Mutational analysis of an 88-residue minibinder against an Aha1-type C-terminal domain protein from Croceivirga radicis

The target was an Activator of Hsp90 ATPase homologue 1/2-like C-terminal domain-containing protein from Croceivirga radicis, possibly a single domain of it. Structures and binding effects alike were computed, not measured, and could be wrong.

Target sequence: MLNKDSFHLTRTANAQHTLLWETYTNPDHIKHWNYPSYDWKCIDIEVNLKEGGFFKCKLQSVKDDFLLEFNAVFNKVITNRLLDFTESYGRNFIMEFTPNENGCIIMHKADYESQNSVKVQQEYISLIIDNYITYSEKLQQSLL

Starting binder sequence: MAKSKLNSDKALELAEKYAKENGLDAELKPFIAFRAYSKKDEGKDTKLGYLAQLLFEDKDGKKYQITVAERIHKDGSASVRVRLDKVD

This is the structural model for those sequences.
């Protein structure tokens, strides 16, 4: 059953892998791309970027009192190359950054959860990763 | 404790019905579903059981968001609200 497995997503980003690492791990950047829609605002992000460190993210809906928390522990941190982390409900995630001639290959693994369909989860994960890449590419351009 | 009665399939069904009832000729876009809670429900007899947000885009490129929210009451019953917002 694939919902016990993981979604694997590969993207090419037109940004340096070191910048992509920074935008993925720095709270000042994360708040600009880690949202399900424009109606959410990051109200708290903490990143302790080391093995055993906590990643904590809290979002609040702008129009409502809804809160969303994502809390995880880093299992492995290889600077500019690899993040492996497990969120508080047991889902594991991996981000890999592989530099290439024109930028970076992003490989992402995300465990499924059981309440939502595989298709819905794939679409959501793709949306967030594409937000992240778009933000990073725009930032890269502004620095050139 | 009472379990959520919603999932992504049911949330999509409710959102599509609501879109049609409001005259939206819209294509369903990637879905967003969360495990979320409500801060104002802390200490109260109700809590958020499920939250989904679905993006729609009409033929003119206008974007809409439909929010499906389930609240679970202390007696185990659930209420569901559906709301439409324009995104731009």
């Amino acid at each position: 059953m694939l919902n016990k497995d993981s979604f694997h997503l590969t993207r090419t980003a037109n940004a340096q892998h070191t910048l992509l690492w920074e935008t993925y791990t720095n709270p000042d950047h994360i708040k600009h791309w880690n949202y399900p829609s424009y109606d959410w605002k990051c109200i708290d992000i903490e990143v302790n970027l080391k093995e055993g460190g906590f990643f904590k993210c809290k979002l609040q809906s702008v129009k409502d009192d809804f809160l969303l928390e994502f809390n995880a522990v880093f299992n492995k941190v290889i600077t500019n190359r690899l993040l492996d982390f497990t969120e508080s409900y047991g889902r594991n995630f991996i981000m890999e950054f592989t530099p290439n001639e024109n930028g970076c290959i992003i490989m992402h693994k995300a465990d499924y959860e059981s309440q939502n369909s595989v298709k819905v989860q794939q679409e959501y994960i793709s949306l967030i990763i594409d937000n992240y890449i778009t933000y990073s590419e725009k930032l890269q351009q502004s620095l050139l | 404790m009472a379990k959520s009665k919603l999932n992504s399939d049911k949330a999509l069904e409710l959102a599509e019905k609501y879109a049609k009832e409001n005259g939206l000729d819209a294509e369903l876009k990637p879905f967003i579903a969360f495990r979320a809670y409500s801060k104002k429900d802390e200490g109260k007899d109700t809590k958020l059981g499920y939250l989904a947000q679905l993006l729609f885009e009409d033929k003119d490129g206008k974007k809409y968001q439909i929010t499906v929210a389930e609240r679970i009451h202390k007696d185990g019953s659930a209420s569901v609200r559906v709301r439409l917002d324009k995104v731009d």

The starting binder met the target along three stretches. Around its first helix, S4, L6, N7 and S8 lay against the target's Q115, N116, S117 and V120. Its first strand ran over a largely nonpolar area, where I32 and F34 packed on the target's P36 and Y124, and F34 also on W40 and L68. The loop after that strand reached the target's L67 and E69 through Y37, and D65 through S38 and K40. From the remaining strands, L48 and L51 packed on the target's F66, while R71 and R83 formed salt bridges with D65 and D64. Each mutant below was compared with the parent, the best design up to that point.

1. The first mutant carried K40Y, Q53F and R71W. In the parent, K40 packed on the target's D65, R71 formed a salt bridge with the same residue, and Q53 hydrogen-bonded to S37 and W40. The three mutations against the target: no effect, by prediction, and the parent was kept. F53 packed on the target's P36, S37 and W40, and W71 on F66, but Y40 found no steady contact. The new aromatic contacts may have offset the lost polar and charged ones.

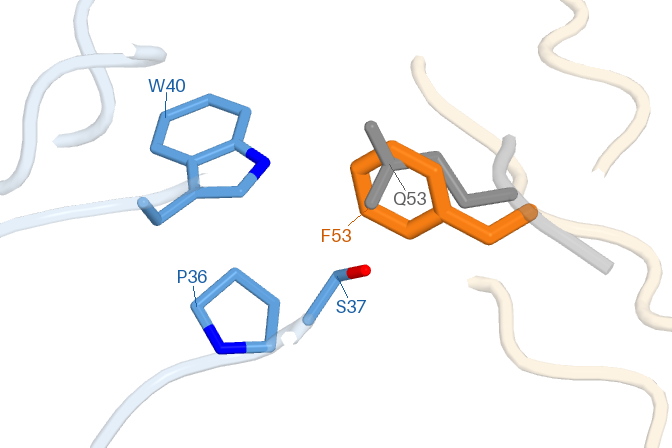
Close-up of Q53F, with the old side chain in gray, the new one in orange and the target's P36, S37 and W40 in blue. Only one of the repeated predictions is pictured each time, with dashes for its possible hydrogen bonds; the text goes by what most predictions agree on, which may be fewer bonds.

2. The second mutant carried Y50E, L51A and K86H. Y50 had packed on the target's Q115 and hydrogen-bonded to N116, L51 had packed on W40 and F66, and K86 had only grazed Y38 and K63. Next to the parent, this mutant was predicted to bind the target far worse, and it was dropped. Its modelled pose was too uncertain for new contacts to be read. One plausible factor was L51A, since alanine offers the target's W40 and F66 less nonpolar surface than leucine.

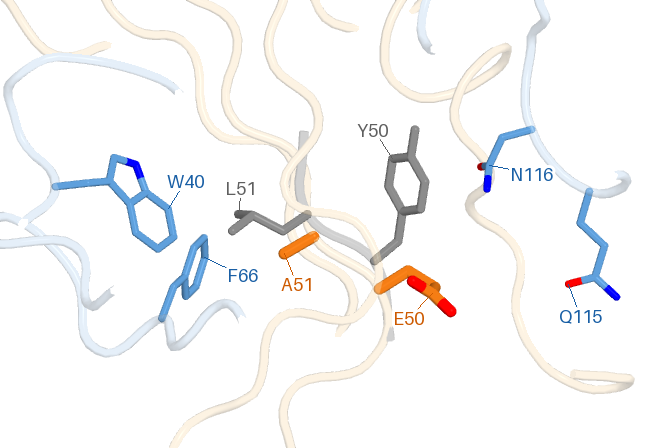
Close-up of L51A and Y50E, with the target's W40, F66, Q115 and N116.

3. The third mutant carried R35L, Y50R and T67A. R35 had packed on the target's Y89, close to the like-charged R91; Y50 had held Q115 and N116; T67 had made slight contact with F66. If these mutations were applied to the parent, predicted binding would go down, so the parent stayed. Again no pose was reliable enough to show what replaced the old contacts. The loss of the Y50 ring beside the target's Q115 may have contributed, but no single mutation could be blamed.

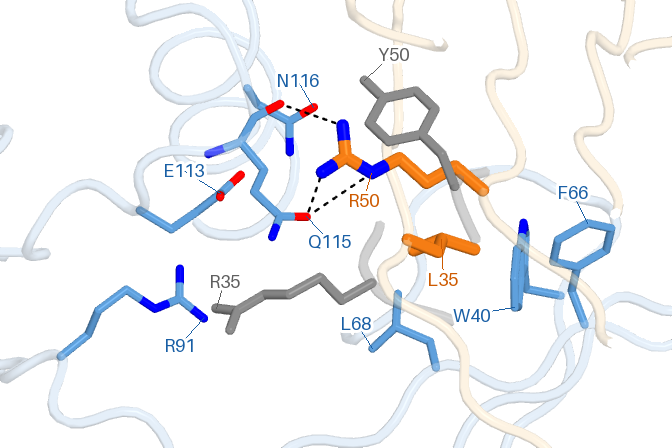
Close-up of R35L and Y50R, with the target's W40, F66, L68, R91, E113, Q115 and N116.

4. The fourth mutant carried N7T, P30R and Y37N. N7 had packed on the target's Q115 and P30 on E123, while Y37 had packed on L67 and E69, hydrogen-bonded to E69 and paired backbone to backbone with L67. The combination was expected to improve binding greatly, and all three mutations were carried into a new parent. N37 kept only a hydrogen bond to the backbone of the target's L67, T7 and R30 touched the target lightly, and R35 now packed on E113. Contacts were mostly lost, so they did not explain the size of the predicted gain.

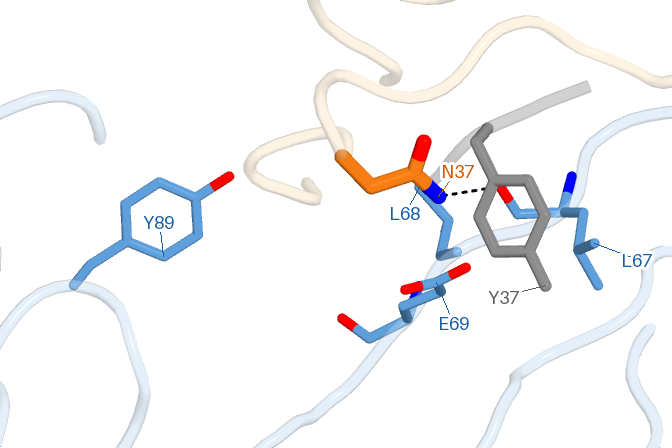
Close-up of Y37N, with the old binder laid onto the new pose and the target's L67, L68, E69 and Y89.

5. The fifth mutant carried I32F, F34G and N37Y. I32 had packed on the target's P36 and Y124, F34 on P36, W40, L59, L68 and Y124, and N37 had bonded to the backbone of L67. Per the model, the mutant probably impaired recognition of the target, and the parent was retained. The pose shifted: F32 packed on the target's P36, Y38, L68 and Y124, and Y37 regained its contacts with L67 and E69, but G34 gave up nearly all of F34's packing. R35 also lost its salt bridge with the target's E113, and losing that pairing of opposite charges may have been costly.

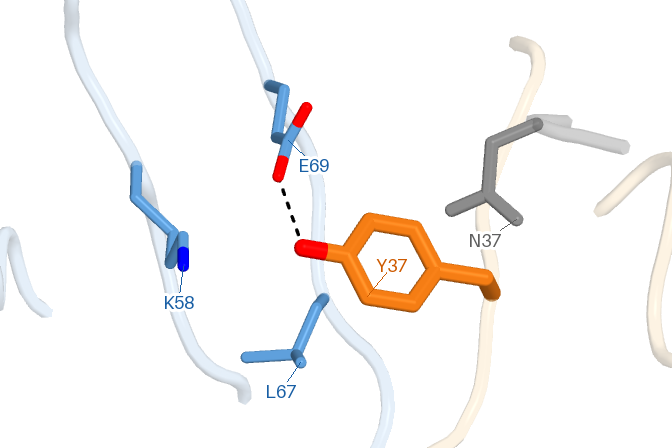
Close-up of N37Y, with the old binder laid onto the new pose and the target's K58, L67 and E69.

6. The sixth mutant carried I32F and N37Y again, now with L51M. I32 and N37 had the contacts just described, and L51 packed on the target's W40 and F66. With these mutations, the overall complex seemed more tightly bound in the prediction, and all three passed into the new parent. The pose shifted, placing F32 on the target's E123, Y124 and L127; Y37 recovered its packing and hydrogen bonds at L67 and E69, and M51 added D64 to W40 and F66. The salt bridge from R71 to D65 was lost. The larger nonpolar surface of F32 may have helped, although I32F and N37Y had also been present in mutant 5.

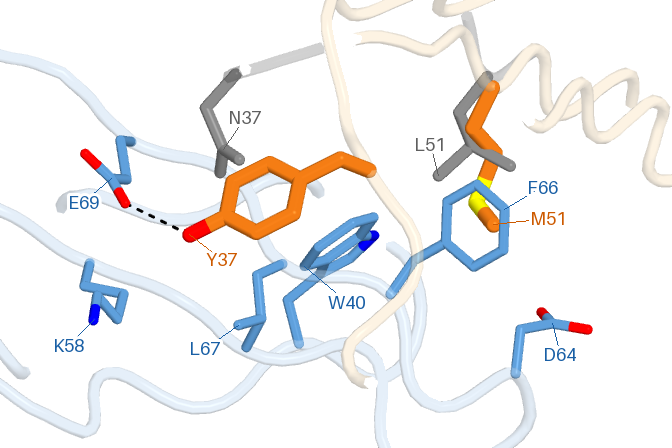
Close-up of N37Y and L51M, with the old binder laid onto the new pose and the target's W40, K58, D64, F66, L67 and E69.

7. The seventh mutant carried S8P, A33L and E42Y. S8 had paired backbone to backbone with the target's Q115, packed on N116 and hydrogen-bonded to the backbone of S117; A33 had grazed N116 and V120; E42 had formed a salt bridge with K58. The three mutations against the target: strongly unfavorable, by prediction, and the parent was kept. Y42 packed on the target's K58, L67 and E69 and hydrogen-bonded to K58 and E69, but P8 scarcely met Q115, and S4 and L6 lost their bonds to it. Proline has no hydroxyl to replace serine's bond to S117, which may explain part of the loss.

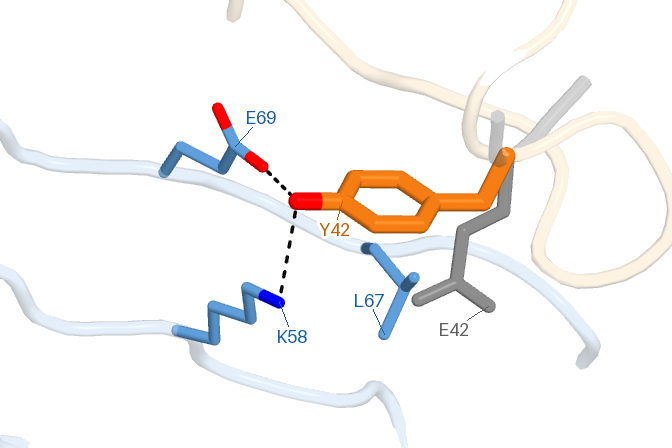
Close-up of E42Y, with the target's K58, L67 and E69.

8. The eighth mutant carried D9E, F34Y and R83G. D9 had lightly touched the target's S117, F34 had packed on P36, W40, L68 and Y124, and R83 had packed on K63 and formed a salt bridge with D64. Next to the parent, the mutant was predicted to bind the target far worse, and it was not adopted. Y34 kept all four of F34's partners, whereas E9 and G83 had no steady contact. Glycine carries no charge to pair with the target's D64, a likely contributor; K47 also lost its salt bridge with E69.

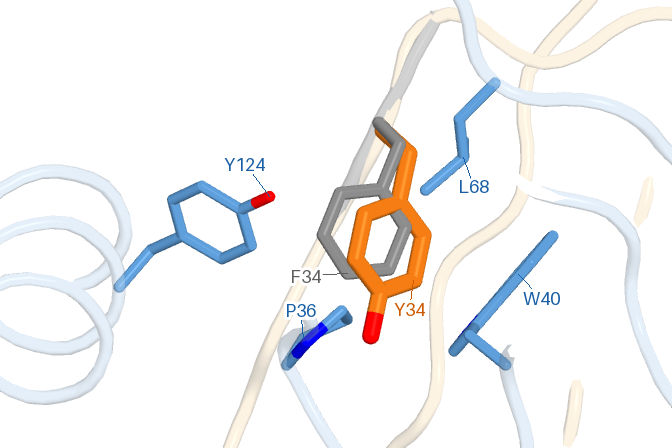
Close-up of F34Y, with the target's P36, W40, L68 and Y124.

9. The ninth mutant carried R30F, K47R and Q65K. R30 had brushed the target's S37 and E123, K47 had formed a salt bridge with E69, and Q65 had made no steady contact. If these mutations were applied to the parent, predicted binding would go down sharply, so the parent remained. F30 packed on the target's L127 and K65 gained a salt bridge with D39, but R47 lost E69 and F34 lost P36 as the pose shifted. Arginine carries the same charge as lysine, so charge alone did not account for the lost bridge, and the contacts left the result largely unexplained.

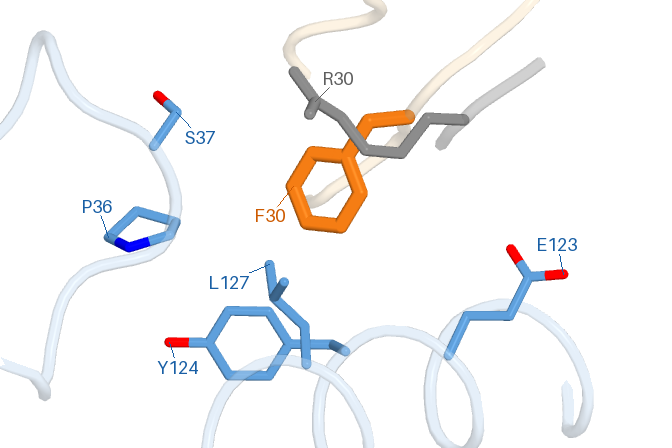
Close-up of R30F, with the target's P36, S37, E123, Y124 and L127.

10. The tenth mutant carried Y18A, F34G and G49A. F34 had packed on the target's P36, W40, L68 and Y124, while Y18 and G49 had no steady contact with the target. The combination was expected to improve binding, and all three mutations were carried forward. A18 and A49 still made no contact, and G34 made little, but F32 left the target's E123 and L127 and packed on W40, L59 and L68. Removing the bulky F34 ring may have made room for F32, although F34G had also been part of the weaker-ranked mutant 5.

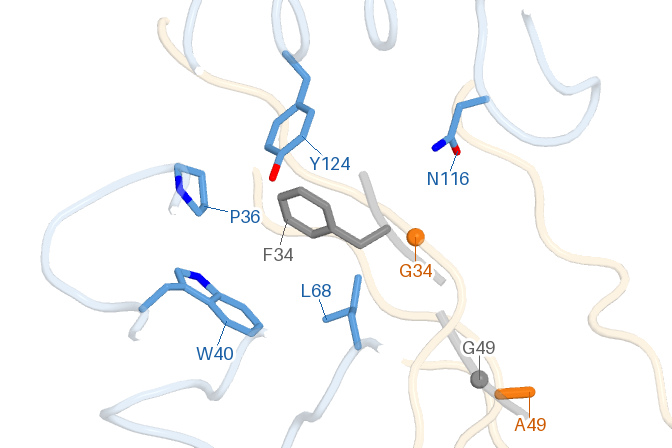
Close-up of F34G and G49A, with the target's P36, W40, L68, N116 and Y124.

11. The eleventh mutant carried G34I, Q53Y and V87M. G34 had touched the target's L68 and N116 only lightly, Q53 had packed on and hydrogen-bonded to W40, and V87 had skimmed Y38. Per the model, the mutant probably impaired recognition of the target severely, and the parent was kept. I34 packed on the target's W40 and L68, Y53 on W40 without the hydrogen bond, and M87 on K63. F32 lost W40, L59 and L68, perhaps because isoleucine's bulk at position 34 competed with it.

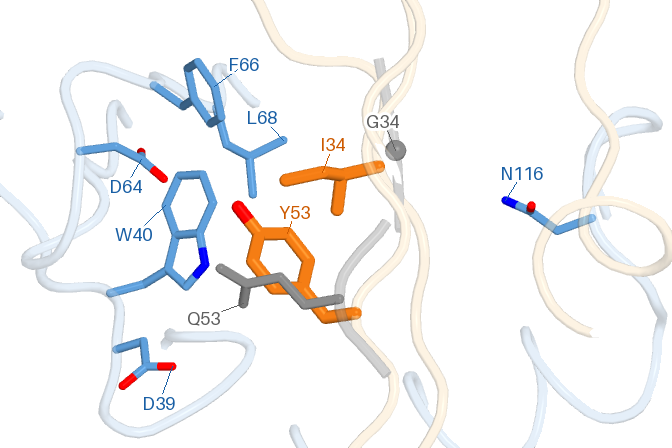
Close-up of Q53Y and G34I, with the target's D39, W40, D64, F66, L68 and N116.

12. The twelfth mutant carried K3L, F31A and A33G. F31 had packed on the target's V120, the backbone of A33 had hydrogen-bonded to N116, and K3 had no steady contact. With these mutations, the overall complex seemed far more loosely bound in the prediction, and the parent stood. A31 still packed on the target's V120, but G33 lost the bond to N116, L6 its bond to Q115, and Y50 its packing there. Alanine presents less nonpolar surface to V120 than phenylalanine, which may have mattered.

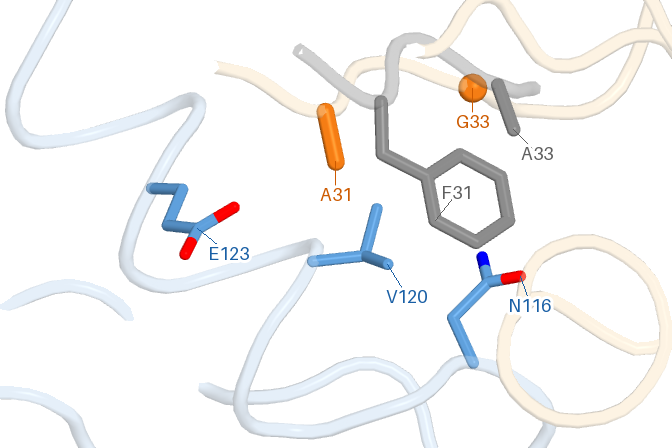
Close-up of F31A and A33G, with the target's N116, V120 and E123.

13. The thirteenth mutant carried R30F, F32G and R71Y. F32 had packed on the target's P36, W40, L59, L68 and Y124, while R30 and R71 had made only light contact, with P36 and S37 and with D65. The three mutations against the target: strongly unfavorable, by prediction, and the parent was retained. The model gave no dependable pose. Glycine has no side chain with which to cover the five residues F32 had met, a probable part of the loss.

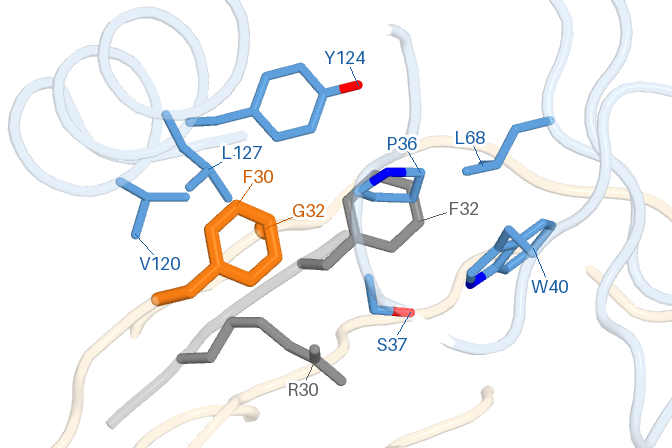
Close-up of F32G and R30F, with the target's P36, S37, W40, L68, V120, Y124 and L127.

14. The fourteenth mutant carried R30N, F31Y and F32L. R30 had lightly touched the target's P36 and S37, F31 had packed on V120, and F32 had held its five partners. Next to the parent, the mutant was predicted to bind the target far worse, and it was set aside. Y31 still packed on the target's V120, N30 found nothing steady, and L32 kept P36, W40, L68 and Y124 but lost L59. Leucine is smaller than phenylalanine and has no ring, which may have thinned the packing.

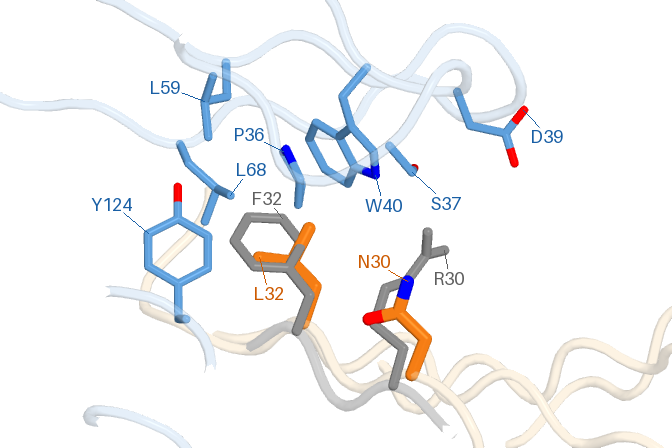
Close-up of F32L and R30N, with the target's P36, S37, D39, W40, L59, L68 and Y124.

15. The fifteenth mutant carried L6H, S8P and A36V. The backbone of L6 had hydrogen-bonded to the target's Q115, S8 had bonded to Q115 and S117, and A36 had packed on L68. If these mutations were applied to the parent, predicted binding would go down sharply, so the parent stayed. V36 packed on the target's L67 and L68, and P8 on Q115 and N116, but H6 made no steady contact and S4 lost its bond to Q115. As in mutant 7, proline could not replace the serine hydroxyl at S117.

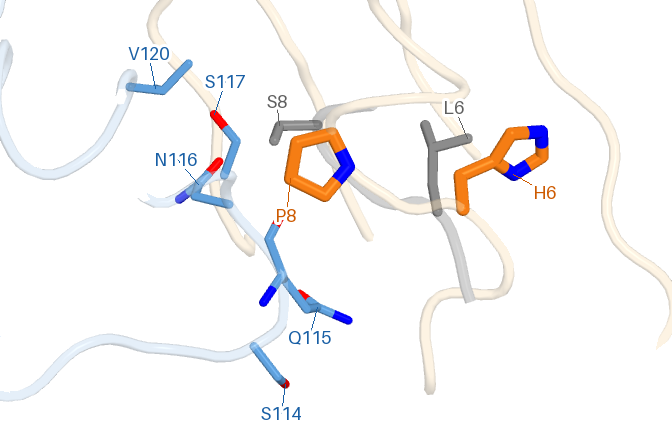
Close-up of S8P and L6H, with the target's S114, Q115, N116, S117 and V120.

16. The sixteenth mutant carried L48F, T67G and D85Q. L48 and T67 had both packed on the target's F66, and D85 had made no steady contact. The combination was expected to weaken binding greatly, and the parent was kept. None of the three new residues held a steady contact with the target. The loss of packing on the nonpolar F66 from two positions was a likely factor, though the two could not be separated.

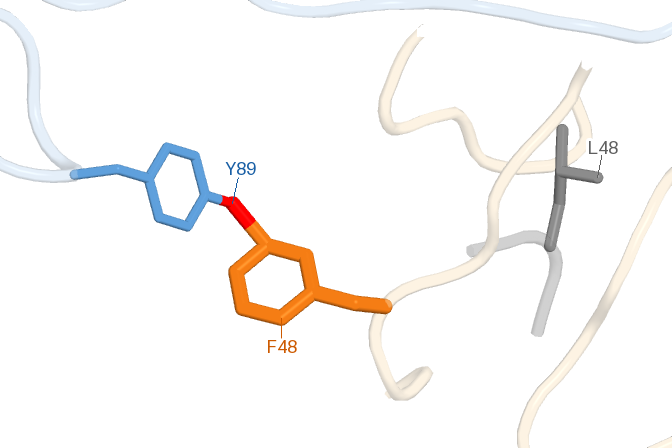
Close-up of L48F, with the old binder laid onto the new pose and the target's Y89.

17. The seventeenth mutant carried F31Y, S38K and A69S. F31 had packed on the target's V120, S38 had packed on and hydrogen-bonded to D65, and A69 had packed on F66. Per the model, the mutant probably left recognition of the target intact, and the parent was not replaced. Y31 still packed on V120, and K38 hydrogen-bonded to the backbone of the target's D64 and packed on F66, while S69 lost F66 and K40 lost D65. The contacts gained by K38 may have balanced those losses.

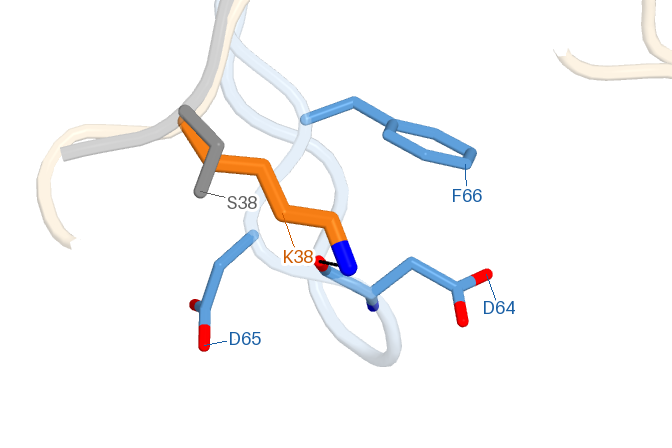
Close-up of S38K, with the target's D64, D65 and F66.

18. The eighteenth mutant carried K10E, F32I and M51L. K10 had no steady contact, F32 had packed on its five partners, and M51 had packed on the target's W40, F66 and L68. With these mutations, the overall complex seemed far more loosely bound in the prediction, and the parent stood. I32 kept only the target's P36 and Y124, L51 lost L68, and E10 still made no contact. Isoleucine is smaller than phenylalanine and lacks its ring, which fits the reduced packing.

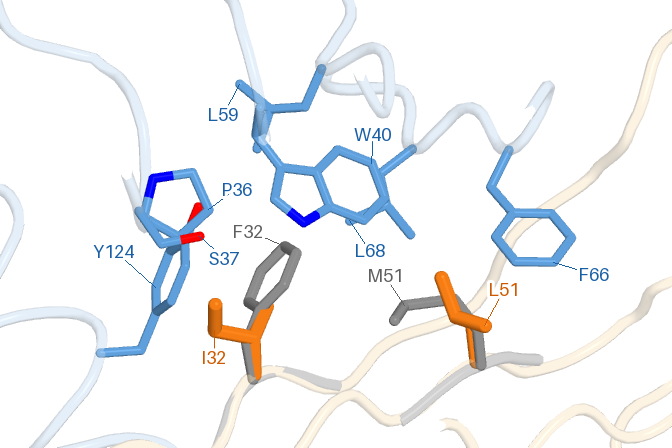
Close-up of F32I and M51L, with the target's P36, S37, W40, L59, F66, L68 and Y124.

19. The nineteenth mutant carried F32A, Y37W and R83F. F32 had packed on its five partners, Y37 had packed on the target's L67 and E69 with hydrogen bonds to both, and R83 had formed a salt bridge with D64. The three mutations against the target: strongly unfavorable, by prediction, and the parent was left unchanged. No trustworthy pose was obtained. Alanine's small side chain could not cover what F32 had covered, and phenylalanine has no charge for D64; either may have contributed.

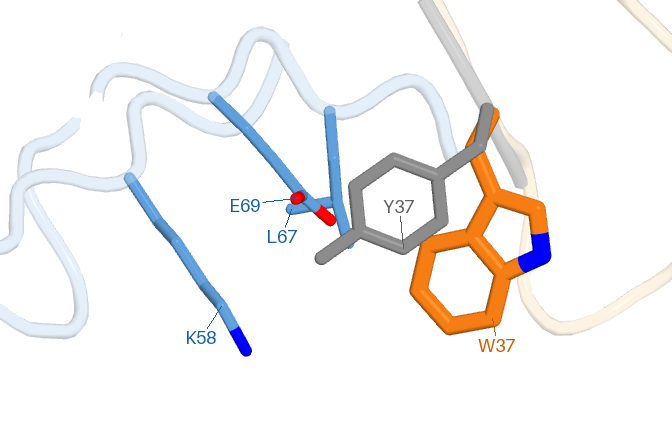
Close-up of Y37W, with the target's K58, L67 and E69.

The best design was therefore the parent established by mutant 10. It differed from the starting binder by N7T, Y18A, P30R, I32F, F34G, G49A and L51M, with Y37 restored, and was predicted to bind far better than the start.

Final binder sequence: MAKSKLTSDKALELAEKAAKENGLDAELKRFFAGRAYSKKDEGKDTKLAYMAQLLFEDKDGKKYQITVAERIHKDGSASVRVRLDKVD

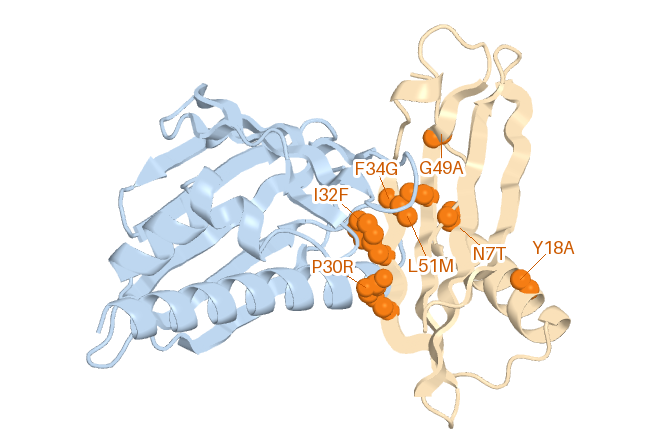
The whole final complex, with the target in pale blue, the binder in pale orange and the side chains that differ from the start as orange spheres.

What the target wanted, as far as the predictions favored it, was first a large aromatic side chain at binder position 32, set against the target's P36, W40, L59, L68 and Y124. Glycine, leucine, isoleucine and alanine there all came with large predicted losses, though always beside other mutations. Position 34 favored glycine once F32 was in place, and bulk there is best avoided. Position 51 suited a nonpolar side chain, methionine in the best design, facing the target's W40 and F66, and L48 and T67 were best left to pack on F66.

At the polar end, S8 served the target's Q115, N116 and S117, and proline there accompanied large losses twice. Y50 beside Q115 and N116 was best kept, as both charged replacements came with losses. Position 31 favored an aromatic residue against V120: tyrosine was tolerated once, while alanine came with a large loss. A positive charge at position 83 suited the target's acidic D64. Tyrosine at 37 made rich contacts with L67 and E69, yet asparagine had appeared in an improved combination, so its value remained less certain. Because mutations were always made in threes, each of these preferences is an inference rather than an isolated effect.